# Replacements in a nanobody designed against a lysozyme inhibitor

The target is the membrane-bound inhibitor of c-type lysozyme from Hyphomicrobiales.

Target sequence: MSFRLLSRLSTAVSLLLLPAIAEAKLARCFTTSDGYYDCDFRATDKDGSFEISAKRKPRYILVMEEPGLASAFVNLGTDRNVSLPGKFKRNKQDLACWFNDESRTRICAW

Starting nanobody, numbered sequentially along the chain: DVQLVESGGGLVQPGGSLRLSCAYSGSIDSSFNMLWYRQAPGKERELVAGIFSWSDDYADSTNYADSVKGRFTISRDSAKNTVYLQMNSLKPEDTAVYYCNALVPTGDTADDYWGQGTQVTVSS

In silico complex, binder last:
């Protein structure tokens, strides 16, 4: 007579989905309205969305709709973001750069 | 690699003019980004002017620090691989070492290249 004790402990470990912790990095920015300036770049999700900011400069927020295509918002130092018209397309020869054909606006963060 | 050599600095009286040159070697086959910075003794390095274009777009975009707008002009001669800074109506406050900077895209970042600098002194 052999007793086999099979204890199967099923532990369901709930994976806590933490928000992405964005590491701000120093970058060189270019925007059509402000030219070149030193800026902070911060990734805001895992799909390539990001923010750029600097003292005395607008904060730009690019939200990926699909690879290489983004909607954009601007914050001018208030408590609200303003939607920018049109879409930003990633430049194929400089992947740090985005162009909006409607507004003819360029945004780069290297 | 890109190499940069500045020239054209010197001593000039207030109200005078100088033209700085930045000769670059190597290929810049993506977006074109050339900048002039300056640093006076005891001060932080500051951006003076920049010139931007796409590699497939012949129109250049220029930008300037407020302190030099209307007095300084950045320009490019692609046939000579040279960027210029025309400095007019010079003031003692323009005294600094001027540096050329190339921002060369690599993937979704860029490499910075710097020249050795050229001294500009504006004094009576």
């Amino acid at each position: 007579m052999s007793f086999r004790l099979l204890s199967r402990l099923s532990t369901a470990v709930s994976l806590l989905l933490l928000p992405a912790i964005a590491e701000a990095k120093l970058a060189r920015c270019f925007t059509t309205s402000d030219g070149y300036y030193d800026c902070d770049f911060r990734a805001t999700d895992k799909d390539g969305s990001f923010e750029i900011s600097a003292k005395r400069k607008p904060r730009y927020i690019l939200v990926m709709e699909e690879p290489g295509l983004a909607s954009a918002f601007v914050n001018l130092g208030t408590d609200r973001n303003v939607s920018l018209p049109g879409k930003f397309k990633r430049n194929k020869q400089d992947l740090a750069c985005w162009f909006n054909d409607e507004s003819r606006t360029r945004i780069c963060a290297w | 690699d890109v190499q940069l050599v500045e020239s054209g600095g010197g001593l000039v009286q207030p109200g005078g003019s100088l033209r700085l040159s930045c000769a670059y070697s190597g290929s810049i086959d993506s977006s074109f980004n050339m900048l002039w910075y300056r640093q006076a003794p005891g001060k932080e390095r500051e951006l003076v002017a920049g010139i931007f274009s796409w590699s497939d777009d012949y129109a250049d975009s220029t930008n300037y620090a407020d302190s030099v707008k209307g007095r300084f002009t950045i320009s490019r001669d692609s046939a000579k691989n040279t960027v210029y800074l025309q400095m007019n109506s010079l003031k003692p406050e323009d005294t600094a070492v001027y540096y050329c900077n190339a921002l060369v895209p690599t993937g979704d970042t860029a490499d910075d290249y710097w020249g050795q600098g050229t001294q500009v002194t504006v004094s009576s």

All structures and outcomes here are computed predictions, not measurements, and real binding may differ.

## 1. S30E+L35I+F52M

For S30E+L35I+F52M, predicted binding to the target is higher. In the binder's CDR1, the longer E30 rests against target Q93, which serine only grazed, while I35 keeps leucine's contact with target Y36. In CDR2, flexible M52 still meets target F30, Y36 and W110 but gives up R106, which now hydrogen-bonds to the backbone of binder A59. No single replacement can take the credit, and all three enter the parent sequence.

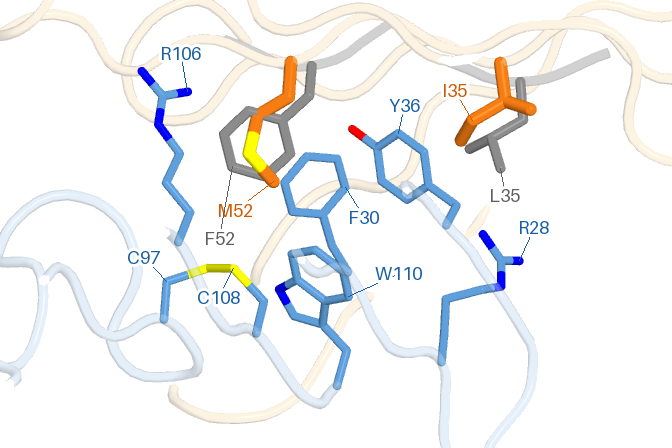
F52M and L35I near target F30, Y36, R106 and W110, with old side chains gray, new ones orange and target residues blue. The close-ups each come from a single predicted structure, whose polar contacts are dashed; some don't hold up in repeat predictions, and the text doesn't count them.

## 2. G50F+G107Y+A110Q

The short version for G50F+G107Y+A110Q: likely far worse binding. The model cannot place this mutant reliably. In the parent, G50 (CDR2) skims target Y36, G107 (CDR3) skims target D94 to A96, and A110 lies against target W110. Larger side chains may not fit these spots, so the parent stays.

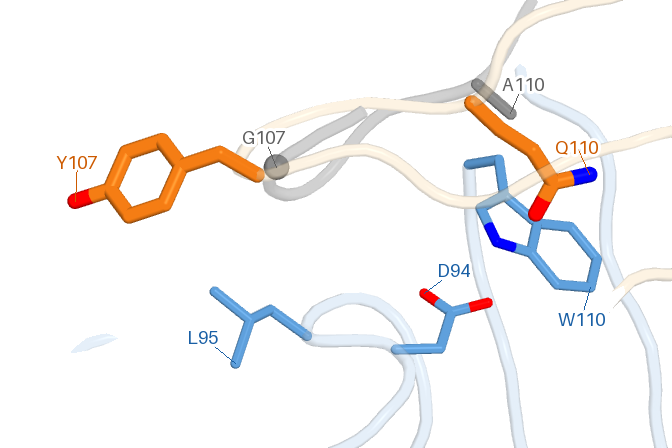
A110Q and G107Y overlaid on the parent's pose, near target D94, L95 and W110.

## 3. L103V

In the L103V mutant, the modelled bond with the target is much weaker than in the parent sequence. This CDR3 leucine touches both R28 and W110 on the target's strands. The shorter valine reaches only W110, suggesting that reach matters here. Leucine stays.

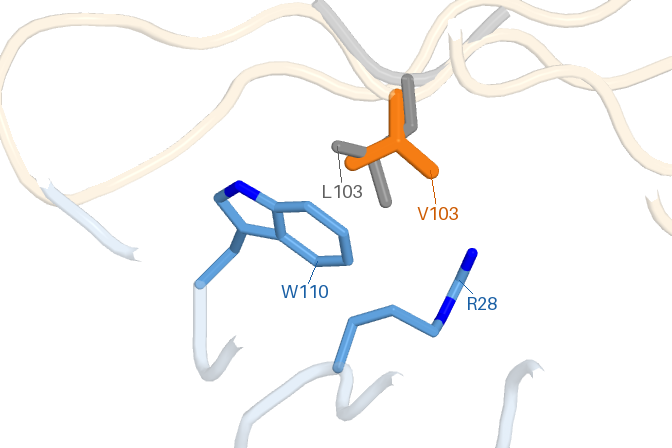
L103V beside target R28 and W110.

## 4. D57G+L103F+D112E

D57G+L103F+D112E likely leaves the binder far looser than the parent. Glycine removes CDR2's salt bridges from D57 to target R104 and R106. In CDR3, F103 keeps both of leucine's partners, and E112 still pairs with target R28. The lost bridges are a plausible cause, though a poorer fit of the larger side chains could contribute. None is kept.

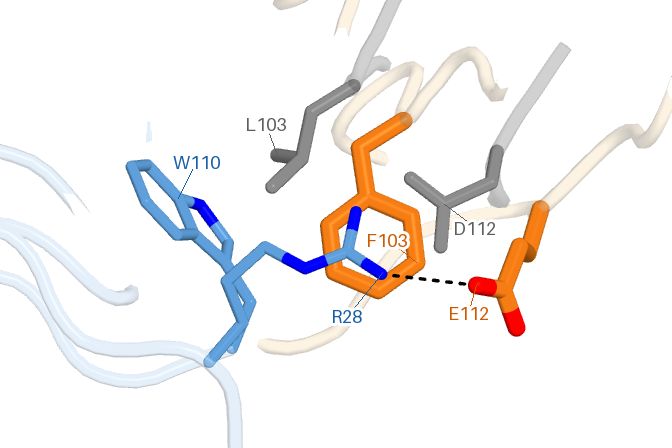
L103F and D112E beside target R28 and W110.

## 5. E30S+G107K+D112N

For E30S+G107K+D112N, predicted binding is much lower, and the binder shifts on the target. S30 still touches target Q93, but K107 finds no lasting partner. Neutral N112 turns the salt bridge with target R28 into a hydrogen bond, which may hold less well. The parent is unchanged.

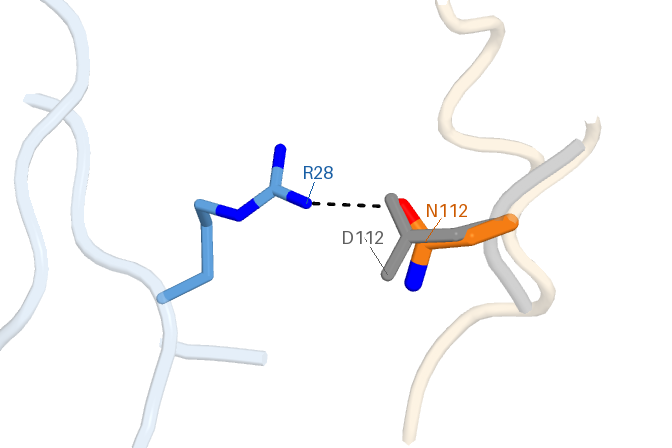
D112N beside target R28.

## 6. P105E

The short version for P105E: likely far worse binding. The CDR3 proline sits against target D94. With glutamate, the binder docks differently, forming a salt bridge to target R80 and touching V82. Repulsion from D94, or loss of proline's rigidity, may disfavor the original arrangement. Proline stays.

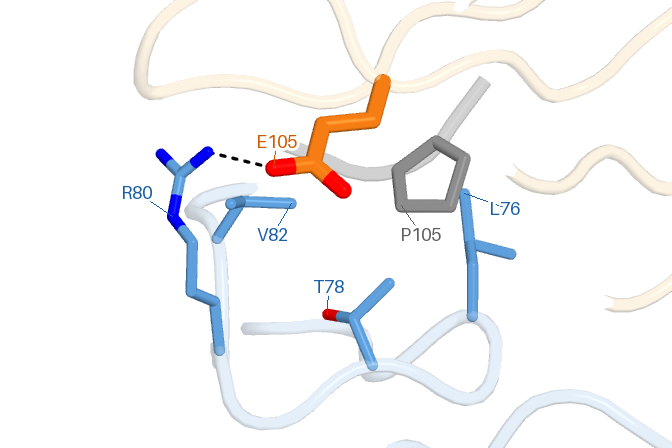
P105E near target R80 and V82, with the parent binder overlaid on the mutant's pose.

## 7. S53G+D112K

With S53G+D112K, the modelled bond is weaker than in the parent. Binder position 53 only brushes target R106 either way. K112 puts a positive charge beside target R28, probably exchanging attraction for repulsion, and binder D57 loses its bridge to R106. Binder Y37 and Y58 gain contacts with target R28 and F99, respectively, but apparently do not compensate. Both replacements are dropped.

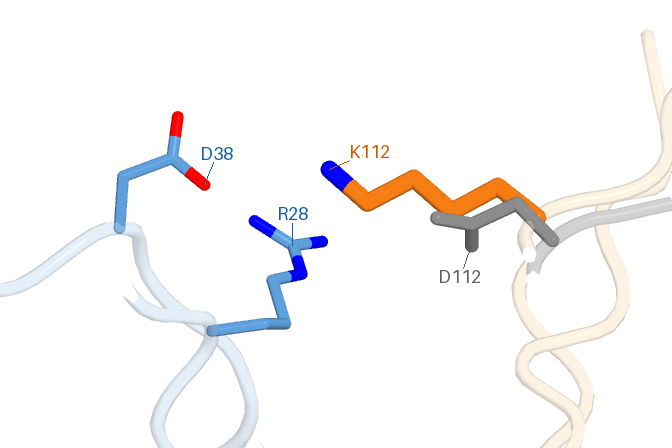
D112K near target R28 and D38.

## 8. E30Q+L103V+D112E

E30Q+L103V+D112E likely loosens the binder greatly, and no dependable complex emerges. The parent uses these positions to contact target Q93, R28 and W110. Since L103V was very costly alone, it may suffice to explain the result, leaving the other two replacements hard to judge. The parent stands.

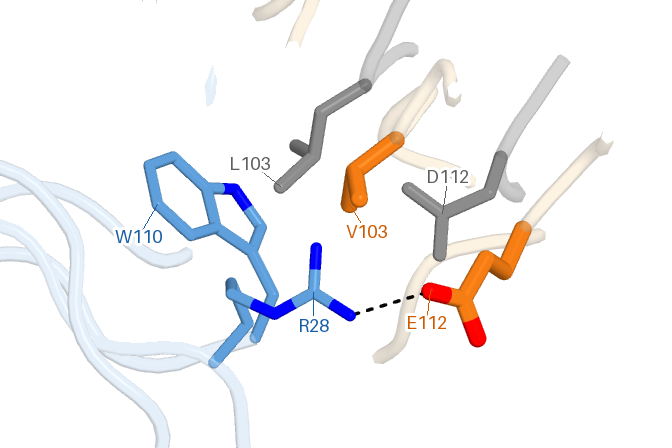
L103V and D112E with target R28 and W110.

## 9. D56S

For D56S, predicted binding is much lower, with no trustworthy placement of the binder. The parent's D56 lies against target Q93, a modest contact that does not explain so large a drop. Aspartate may help shape CDR2 or complement the target's nearby arginines, and it stays.

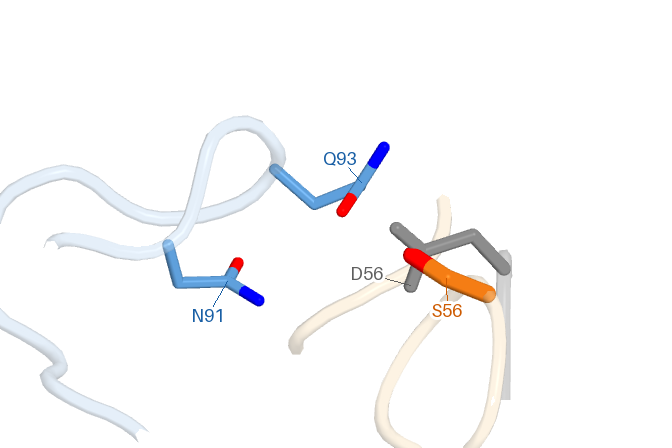
D56S overlaid on the parent's pose, near target N91 and Q93.

## 10. D56L+L103N

The short version for D56L+L103N: likely far worse binding, again without a reliable complex. The mutant removes the acid beside target Q93 and puts a polar amide where leucine meets target R28 and W110. Both positions have proved sensitive alone, so either could be responsible. Neither replacement is kept.

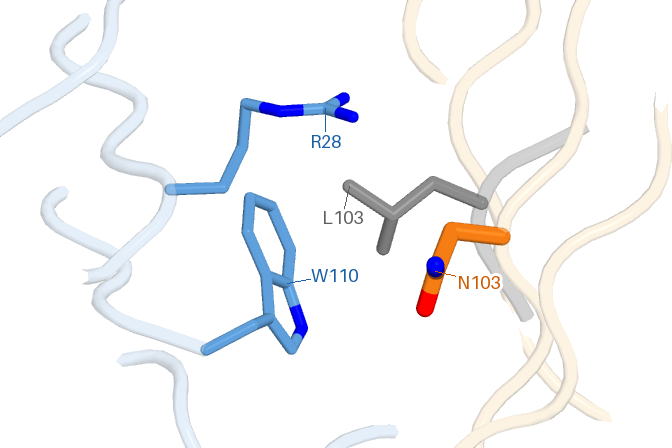
L103N overlaid on the parent's pose, beside target R28 and W110.

## 11. S53T

In the S53T mutant, the modelled bond is stronger than in the parent. Serine grazed target R106, and threonine has no steady partner, so the benefit is probably indirect: its branched side chain may adjust CDR2. Neighboring M52 now reaches target R106 and C108. Binder S31 moves from target D94 to Q93, which binder E30 leaves. T53 joins the parent sequence.

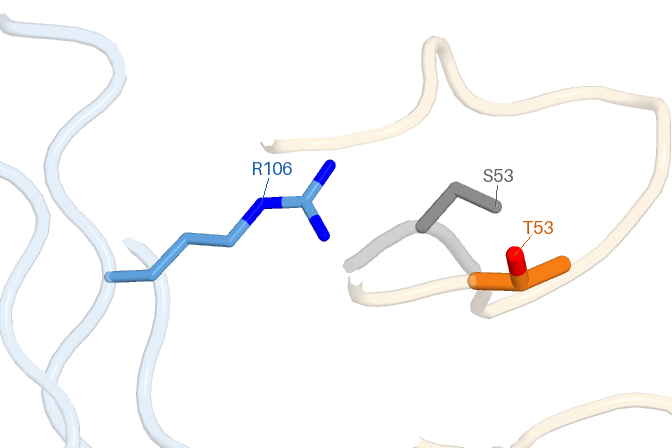
S53T near target R106.

## 12. S55G+D108L

S55G+D108L likely makes the binder tighter than the parent. Position 55 in CDR2 has no steady target contact before or after. Position 108 in CDR3 lies against target L95 in both, but leucine offers a nonpolar surface better suited to that neighbor. This may explain the gain, although glycine could also ease the CDR2 turn. Both are carried forward.

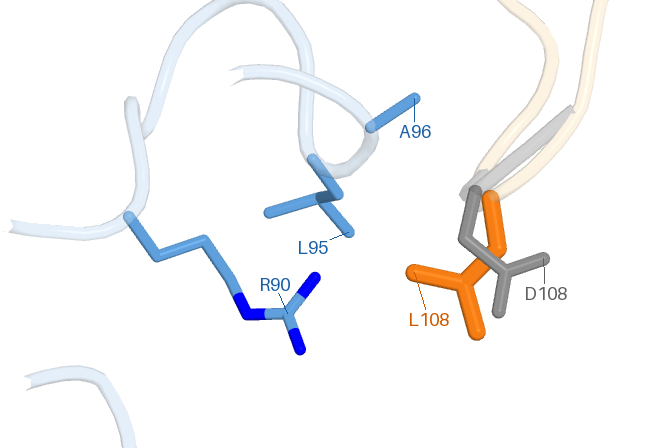
D108L near target R90, L95 and A96.

## 13. I51E+L108V+D112R

For I51E+L108V+D112R, predicted binding is much lower, and the binder's placement is uncertain. Judging from the parent, E51 adds charge at a CDR2 position skimming target Y36, V108 shortens the side chain meeting target L95, and R112 would repel target R28. Any could contribute, and the parent stays.

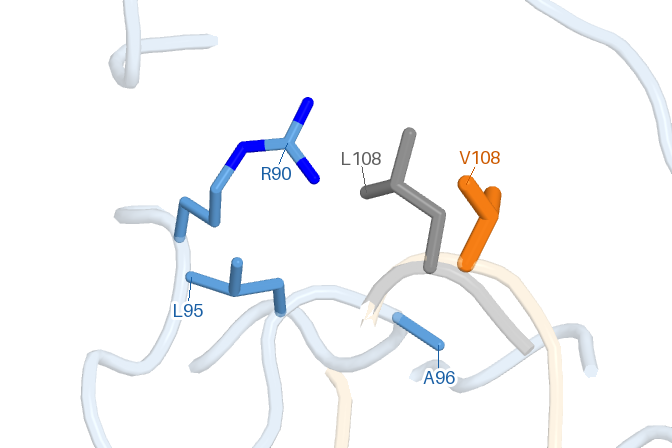
L108V overlaid on the parent's pose, near target R90, L95 and A96.

## 14. S31G+W54Q+D112Q

The short version for S31G+W54Q+D112Q: likely far worse binding, with no credible docking. The parent's W54 spreads across target N91, Q93, C97, F99 and R106, a surface glutamine probably cannot cover. The mutant also removes S31, which hydrogen-bonds to the backbone of target Q93, and the charge pairing with target R28. All three replacements are discarded.

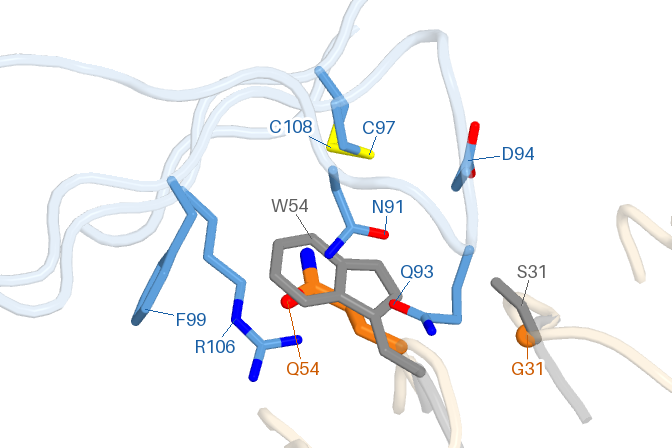
W54Q and S31G overlaid on the parent's pose, near target N91, Q93, C97, F99 and R106.

## 15. N33E+M52K+W54I

With N33E+M52K+W54I, the modelled bond is much weaker than in the parent, and the complex is unresolved. Charges replace N33 and M52, which both sit against target Y36 and W110, while isoleucine replaces the broad W54 ring. Burying charge among aromatic rings and losing surface are both plausible costs. The parent is retained.

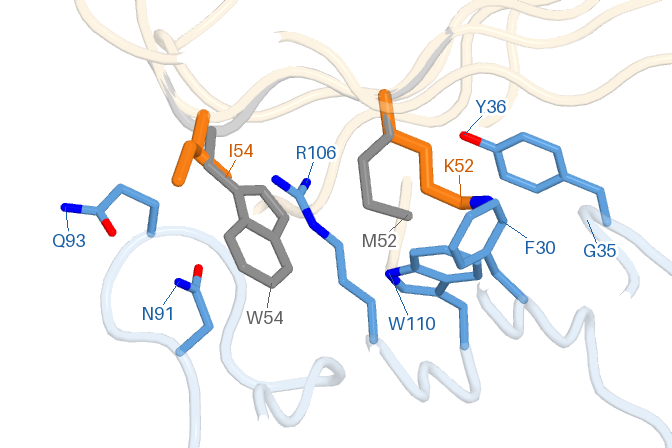
W54I and M52K overlaid on the parent's pose, near target F30, Y36, R106 and W110.

## 16. N33R

N33R likely leaves the binder far looser than the parent. In CDR1, asparagine hydrogen-bonds to target Y36 and nestles against it and W110. Arginine keeps W110 and gains a salt bridge to target D94, but loses Y36, while binder S31 loses target Q93. The new bridge apparently cannot repay the disturbed fit, so N33 stays.

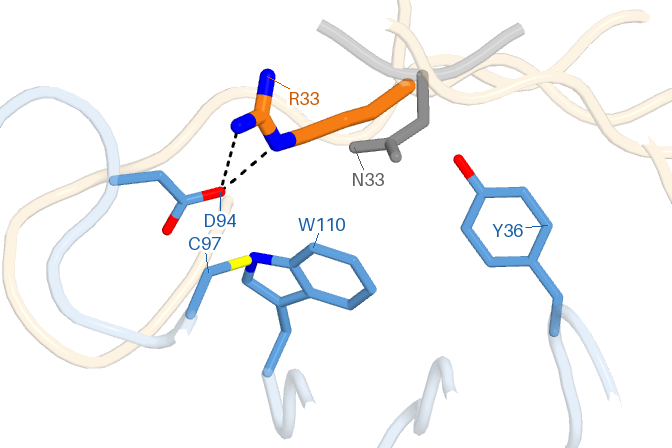
N33R near target Y36, D94 and W110.

## What the predictions favor

The best design carries S30E+L35I+F52M+S53T+S55G+D108L. It is predicted to bind far better than the starting nanobody, with a confidently modelled interface.

Final sequence: DVQLVESGGGLVQPGGSLRLSCAYSGSIDESFNMIWYRQAPGKERELVAGIMTWGDDYADSTNYADSVKGRFTISRDSAKNTVYLQMNSLKPEDTAVYYCNALVPTGLTADDYWGQGTQVTVSS

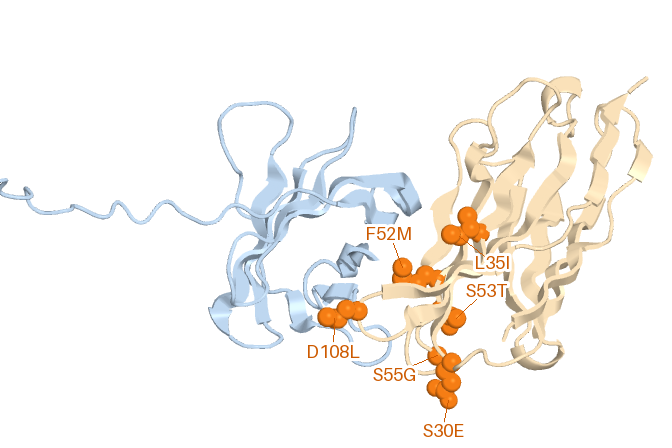
The final complex, with the target pale blue, the binder pale orange and side chains that differ from the start as orange spheres.

The predictions favor close, uncharged packing on the target's aromatic strand residues F30, Y36 and W110. The binder supplies this through flexible M52, nonpolar I35 and L47, small A110 and a compact hydrogen-bonding amide at N33. Binder W54 provides a broad ring over the patch around target C97, F99 and R106.

Target R28 appears to want leucine's reach at binder position 103 and an acid at 112, although 112 is never changed alone. Along the target's loop from Q93 to L95, the favored design offers a hydrogen bond from S31, a rigid P105 and a nonpolar L108. Within CDR2, the models prefer threonine at 53 and aspartate at 56, perhaps for loop shape.

The predictions argue against shortening binder L103, putting arginine at 33 or glutamate at 105, and replacing D56 with serine. Combined mutants suggest, less firmly, avoiding positive charge beside target R28, bulk at binder G50, G107 and A110, and the loss of binder W54 or D57.